# Side-chain substitutions in a minibinder against bacterial ferredoxin

The surface that the minibinder covered on bacterial ferredoxin was built mainly from short helices and their adjoining loops. It offered small side chains, chiefly alanine, serine, valine and proline, along with a few longer polar ones. Every structure and every effect on binding described here came from computation rather than experiment.

Target sequence: MALKVKVDRELCIGAASCVAVAPNTFELDSEGKAVVKKKDGSVEPTSNFVAYTDINDTEENILNSAKSCPVNAIIIVEVDDAGNEIRQVWPS

Starting binder sequence: PQSLVEILNEIFDLYMDNAGALDDVEDEVEDLIDEAVEEHASDDEDDKRELRTLVEAFAFLVYLVIKNGGSERLLRRAARGWIRYLKRRWQ

Backbone model:
Amino acid sequence: MALKVKVDRELCIGAASCVAVAPNTFELDSEGKAVVKKKDGSVEPTSNFVAYTDINDTEENILNSAKSCPVNAIIIVEVDDAGNEIRQVWPS
Amino acid sequence: PQSLVEILNEIFDLYMDNAGALDDVEDEVEDLIDEAVEEHASDDEDDKRELRTLVEAFAFLVYLVIKNGGSERLLRRAARGWIRYLKRRWQ
């Protein structure tokens, strides 16, 4: 099973909880909003999903970072081999 | 009675002051979470549940960053953002 994560930019208030918990997964952009960091050194600048295989962090740490968000701006989904969402892992 | 801000800061300080034995203060943290809901949520059960969920998530943030040896500077920034958010909503 494959996992993907995104930051919903409309919901993100810039509290930086996810960066404090998972600095390998998230950073703040110039607008003070969380964006996902990728292994290749780039970031995902929008609310698009990023595959866990592109992130240098553990499944546990990414989940815990999402749990720390006061507005549930971090969304984690499980996808099938075709990229279709099977279920939402977080928020549950 | 303590303000919501005072309760949130006390939760933060309890974990910070006990960084080597975080589990030893869980009962005290739970009492503070109970107090936050009892003193600051309305009589509406949805309001009580929402405030409890958020104060628990705040406590979880503090616990986890300290447990994992994360950045204190980032934790304090996150805590300030959390406290401001909760104060605005439950002022």

The 91-residue binder met this surface with its third and fourth helices. On helix 3, L54 lay against target P70, F60 against target N64 and K67, and L61, L64 and V65 across target S17, A20, V21, N64 and S68. On helix 4, L74, R77 and A78 covered target A16, S17, V19 and A20, while W82 reached target S17, S68 and P70, and Y85 rested on target I13, P70 and V71. Each candidate was made from the best design so far, the incumbent, and compared with it.

## V65→R

Computationally, the binder carrying V65→R bound far less favorably than the incumbent. On helix 3, valine had rested against target A20 and V21, whereas the arginine candidate could not be placed reliably on the target. A long, charged side chain was probably a poor partner for this small nonpolar patch.

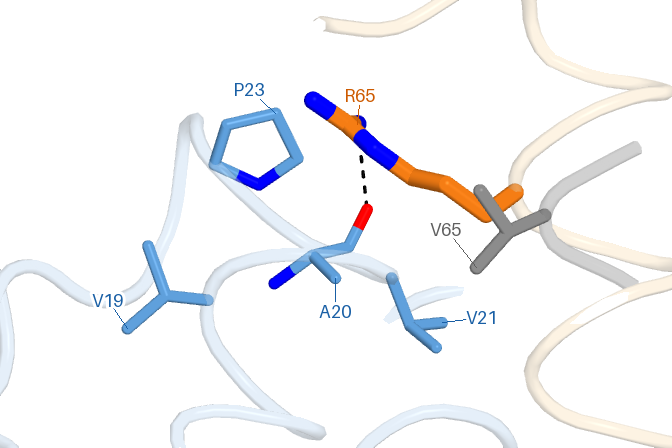
Binder V65→R beside target V19, A20, V21 and P23, with the old side chain in gray, the new one in orange and target residues in blue. These views use one predicted model apiece and draw its polar contacts as dashes; only those that persist from model to model count as bonds in the text.

## L61→Y

Carrying L61→Y, the binder formed a predicted interaction much weaker than that of the incumbent. The helix 3 leucine had fitted against target S17 and S68, and no dependable arrangement emerged with tyrosine. The larger, rigid ring may have lacked room between the helix and these serines.

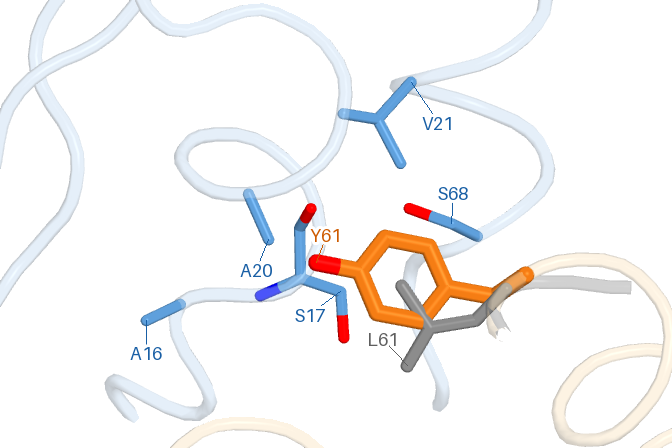
Binder L61→Y, laid onto the earlier design's pose, with target A16, S17, A20, V21 and S68.

## L64→K

Adding L64→K to the binder was expected to make binding far weaker. Leucine had reached from helix 3 to target V21 and N64, but the lysine complex was too uncertain to interpret. Exchanging a branched hydrocarbon for a charged chain plausibly spoiled the nonpolar cover over target V21.

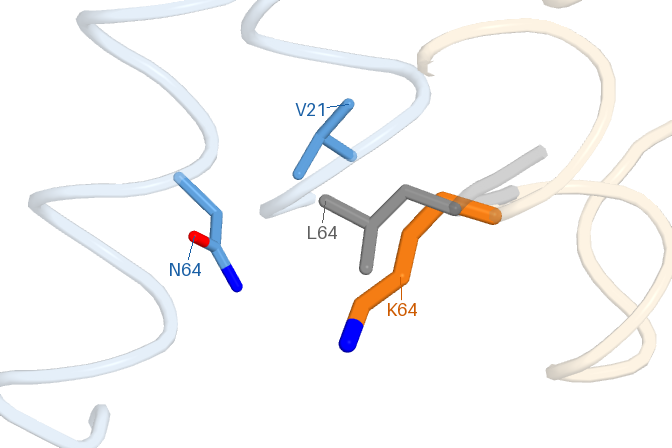
Binder L64→K with target V21 and N64.

## A78→L

In the model, the candidate with A78→L compared very unfavorably with the incumbent. Alanine on helix 4 had sat against target S17, and the leucine version found no convincing binding position. A space suited to a methyl group may have been unable to hold leucine without pushing the helix away.

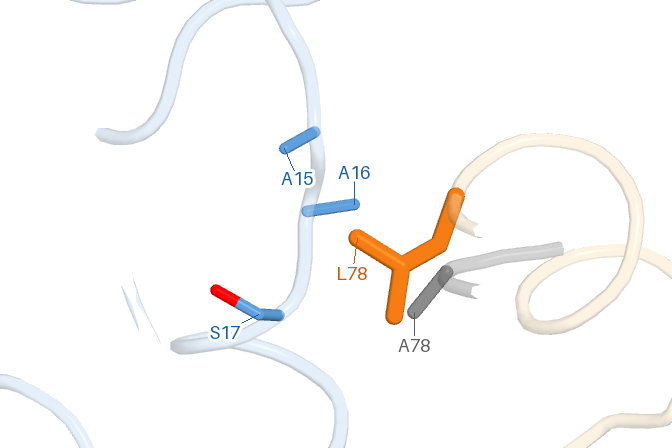
Binder A78→L with target A15, A16 and S17.

## L75→I

With L75→I, the computed interaction was far weaker than the incumbent's. This helix 4 leucine had only grazed target A20, yet its isomer left the binder's placement uncertain. So slight a contact did not explain the loss. Isoleucine branches at the β-carbon, next to the backbone, and may have disturbed the binder's own helix packing.

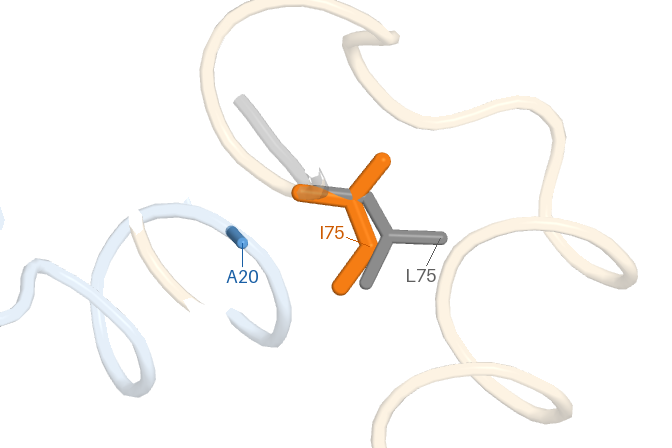
Binder L75→I with target A20.

## L75→V

Introducing L75→V was predicted to weaken binding greatly. Again, a marginal contact with target A20 gave way to a complex with no trustworthy geometry. Valine is smaller than isoleucine but also β-branched, so both results suggested that leucine's shape helped support the binding face.

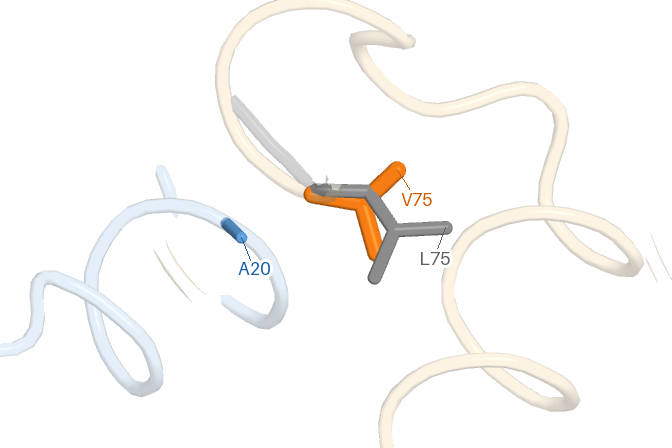
Binder L75→V with target A20.

## L54→V

By computation, the binder bearing L54→V bound less favorably than the incumbent. Leucine on helix 3 had leaned on target P70, while valine kept no lasting contact with the target. Binder W82 gained a contact with target C69, but this apparently did not make up for leaving the proline ring.

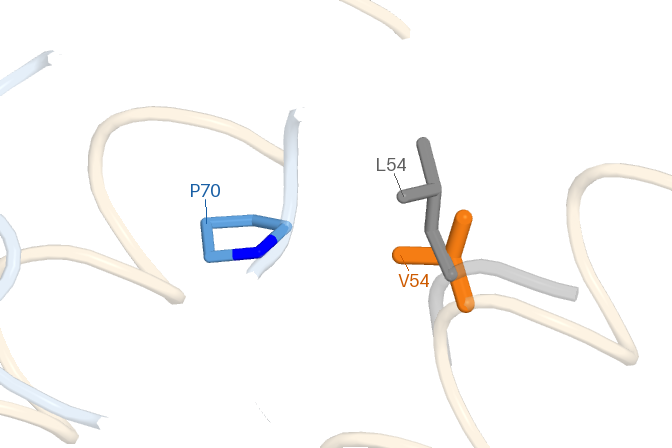
Binder L54→V with target P70.

## L64→F

Carrying L64→F, the binder made a weaker modelled interaction than the incumbent. Phenylalanine preserved leucine's contact with target V21 but lost the one with target N64. Together with the lysine result, this suggested that the site favored a branched aliphatic shape as well as nonpolar character. The starting design remained the incumbent.

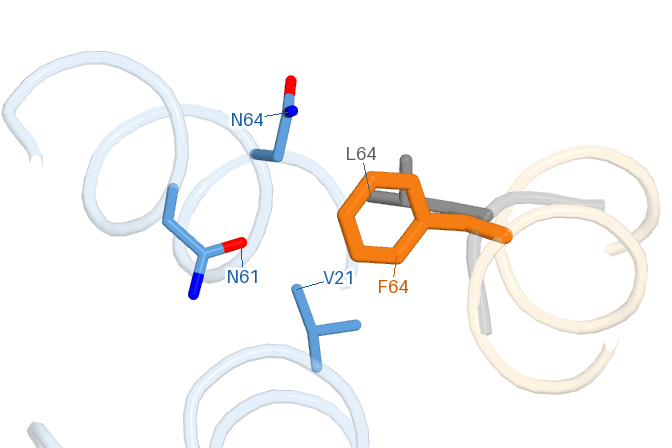
Binder L64→F with target V21, N61 and N64.

## W82→N

Adding W82→N was expected to make binding much tighter, and this candidate became the incumbent. From helix 4, tryptophan had hydrogen-bonded to target S17 and the backbone of target S68, while pressing against target S68 and P70. Asparagine retained only the bond to target S17. Binder L61 also lost contact with target S68, and binder A78 with target S17.

These losses did not themselves explain the gain. One reading is that a compact amide satisfied the serine hydroxyl without forcing a bulky ring into the interface.

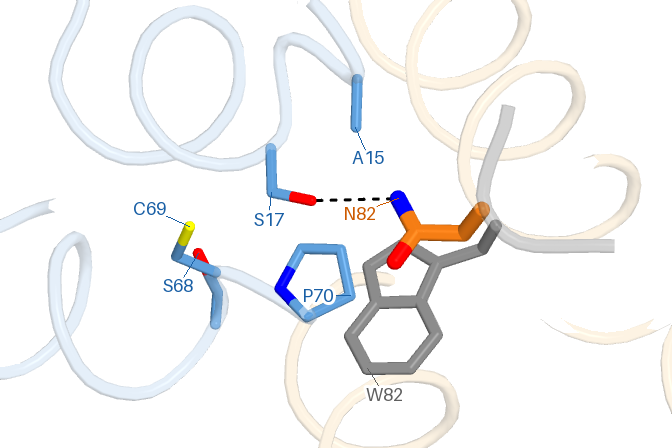
Binder W82→N with target A15, S17, S68, C69 and P70.

## E39→N

Computationally, the binder carrying E39→N bound comparably to the incumbent. Neither glutamate nor asparagine at this helix 2 position made a persistent contact with the target, which probably explained why removing the charge mattered little. The substitution was not kept.

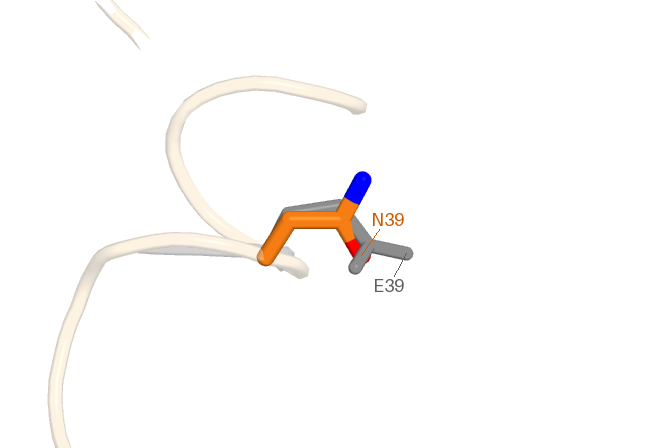
Binder E39→N, with no target residue near enough to be drawn.

## L54→A

With L54→A, the binder formed a stronger predicted interaction than the incumbent, and the substitution was carried forward alongside N82. Alanine kept leucine's contact with target P70. Nearby, binder A57 now met target S68, while binder L74 lost contact with target V19.

Small size alone could not account for this, since valine had fared worse than leucine. Alanine favors helices and lacks valine's β-branch, so it may have let helix 3 settle more comfortably. Valine, however, had been tested with binder W82 still present, which limited the comparison.

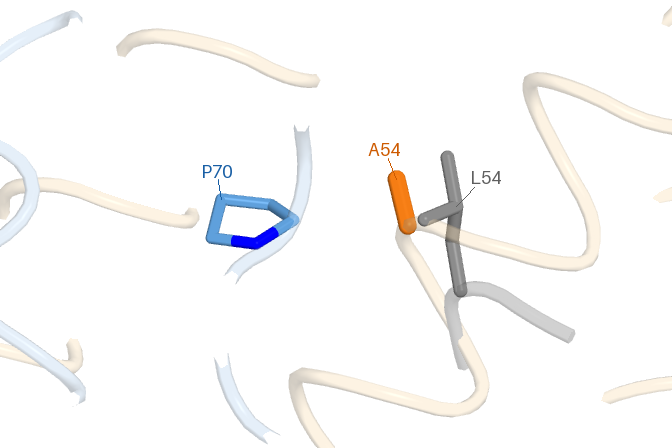
Binder L54→A with target P70.

## L61→A

Introducing L61→A was predicted to leave binding about the same, and leucine was retained. Its contact with target S17 gave way to glancing approaches to target S17, V21 and S68. Set beside the earlier tyrosine result, this suggested that the position tolerated lost volume much more readily than an added ring.

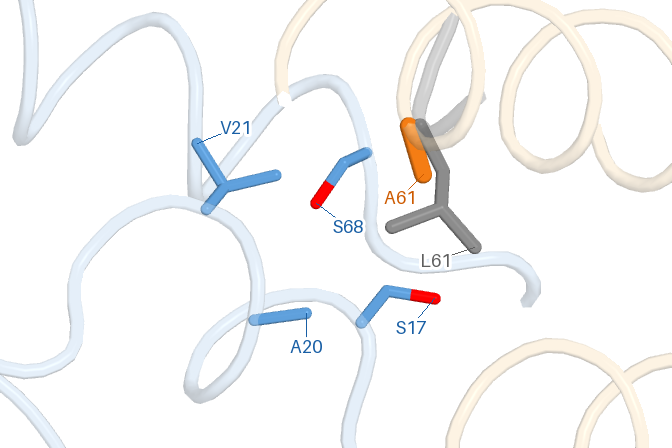
Binder L61→A with target S17, A20, V21 and S68.

## N82→H

In the model, the N82→H candidate bound unfavorably compared with the incumbent. Histidine kept the hydrogen bond to target S17, restored the one to the backbone of target S68, and lay against target S17 and P70. Binder A78 regained target S17, and binder A57 replaced A54 against target P70.

Much of this resembled the tryptophan arrangement. Both rings touched more of the target than asparagine and both fared worse, consistent with a cost of bulk that the extra contacts did not repay.

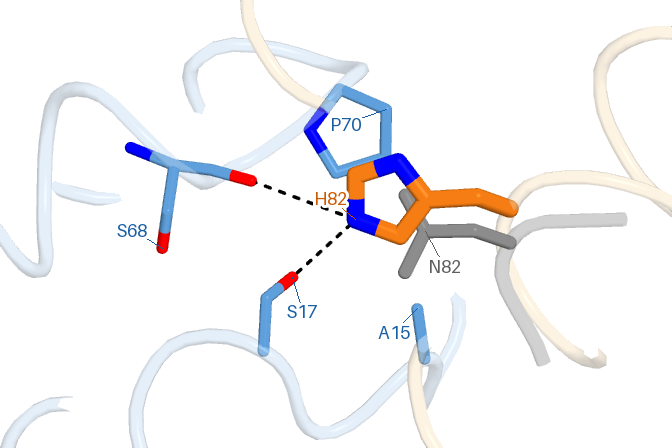
Binder N82→H with target A15, S17, S68 and P70.

## A57→I

Carrying A57→I, the binder formed a computed interaction that roughly matched the incumbent's. Isoleucine, like alanine, reached from helix 3 to target S68. Binder F60, L74 and R77 gained contacts with target S68, V19 and A16, respectively, while binder A54 lost target P70. These shifts may have offset one another, and alanine stayed.

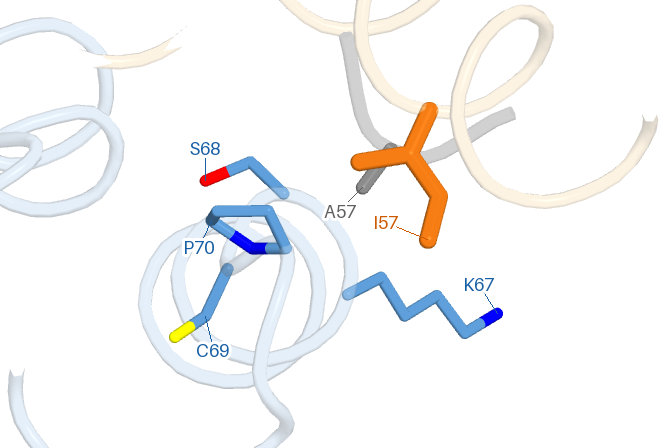
Binder A57→I with target K67, S68, C69 and P70.

## F60→H

Adding F60→H was expected to make no appreciable difference to binding. Phenylalanine on helix 3 had covered target N64 and K67. Histidine kept only the lysine contact, while binder A57 picked up target C69. A smaller, more polar ring thus seemed acceptable beside these polar residues, although it was not adopted.

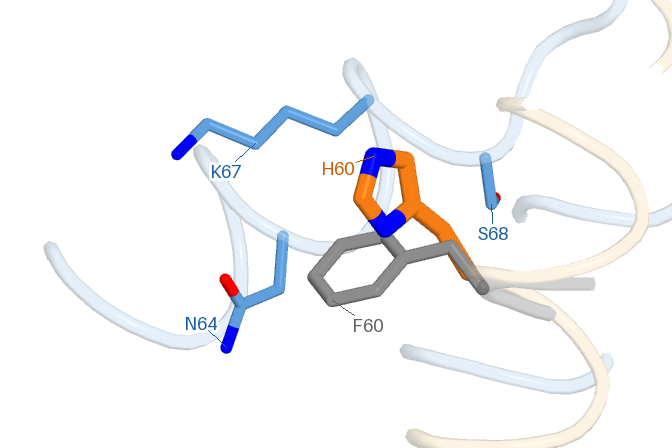
Binder F60→H with target N64, K67 and S68.

## F60→S

By computation, the binder bearing F60→S bound about as well as the incumbent, which kept its place. Where phenylalanine had rested on target N64 and K67, serine merely brushed target K67 and S68. Binder A57 gained contacts with target C69 and P70. Either the ring had contributed little, or these new contacts compensated for its removal.

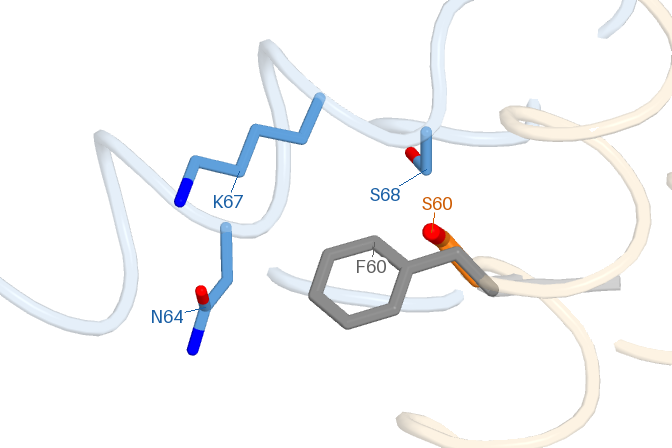
Binder F60→S with target N64, K67 and S68.

## The design with L54→A and W82→N

The best design overall combined L54→A with W82→N. It was predicted to bind far better than the starting design, and its interface was modelled with confidence.

Final binder sequence: PQSLVEILNEIFDLYMDNAGALDDVEDEVEDLIDEAVEEHASDDEDDKRELRTAVEAFAFLVYLVIKNGGSERLLRRAARGNIRYLKRRWQ

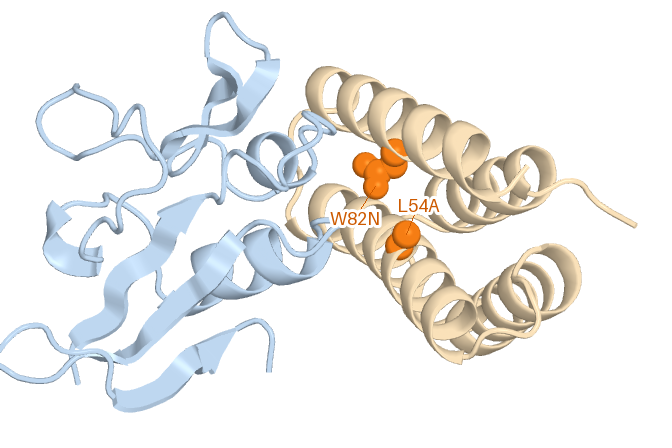
The whole final complex, with the target in pale blue, the binder in pale orange and the substituted binder side chains A54 and N82 as orange spheres.

## What this ferredoxin surface favored

The predictions favored aliphatic side chains over the target's A20 and V21, supplied by binder L64, V65 and L74. Binder L75 mattered too, possibly as internal support. Opposite target S17, they preferred a compact hydrogen-bonding partner, binder N82, and beside target P70 they preferred alanine at binder position 54. In the final model, binder Y85 covered target I13, P70 and V71, and binder R77 hydrogen-bonded to the backbone of target G14. Like L74, these two were never varied, so their roles rested on the structure alone.

Other binder positions were more forgiving: 57 accepted isoleucine, 60 accepted histidine or serine, and 61 accepted alanine. The predictions disfavored positive charge at binder positions 64 and 65, aromatic rings at 61, 64 and 82, leucine's bulk at 78, and β-branching at 54 and 75. Overall, they favored side chains of modest size and suitable shape, even where a larger one touched more of the target.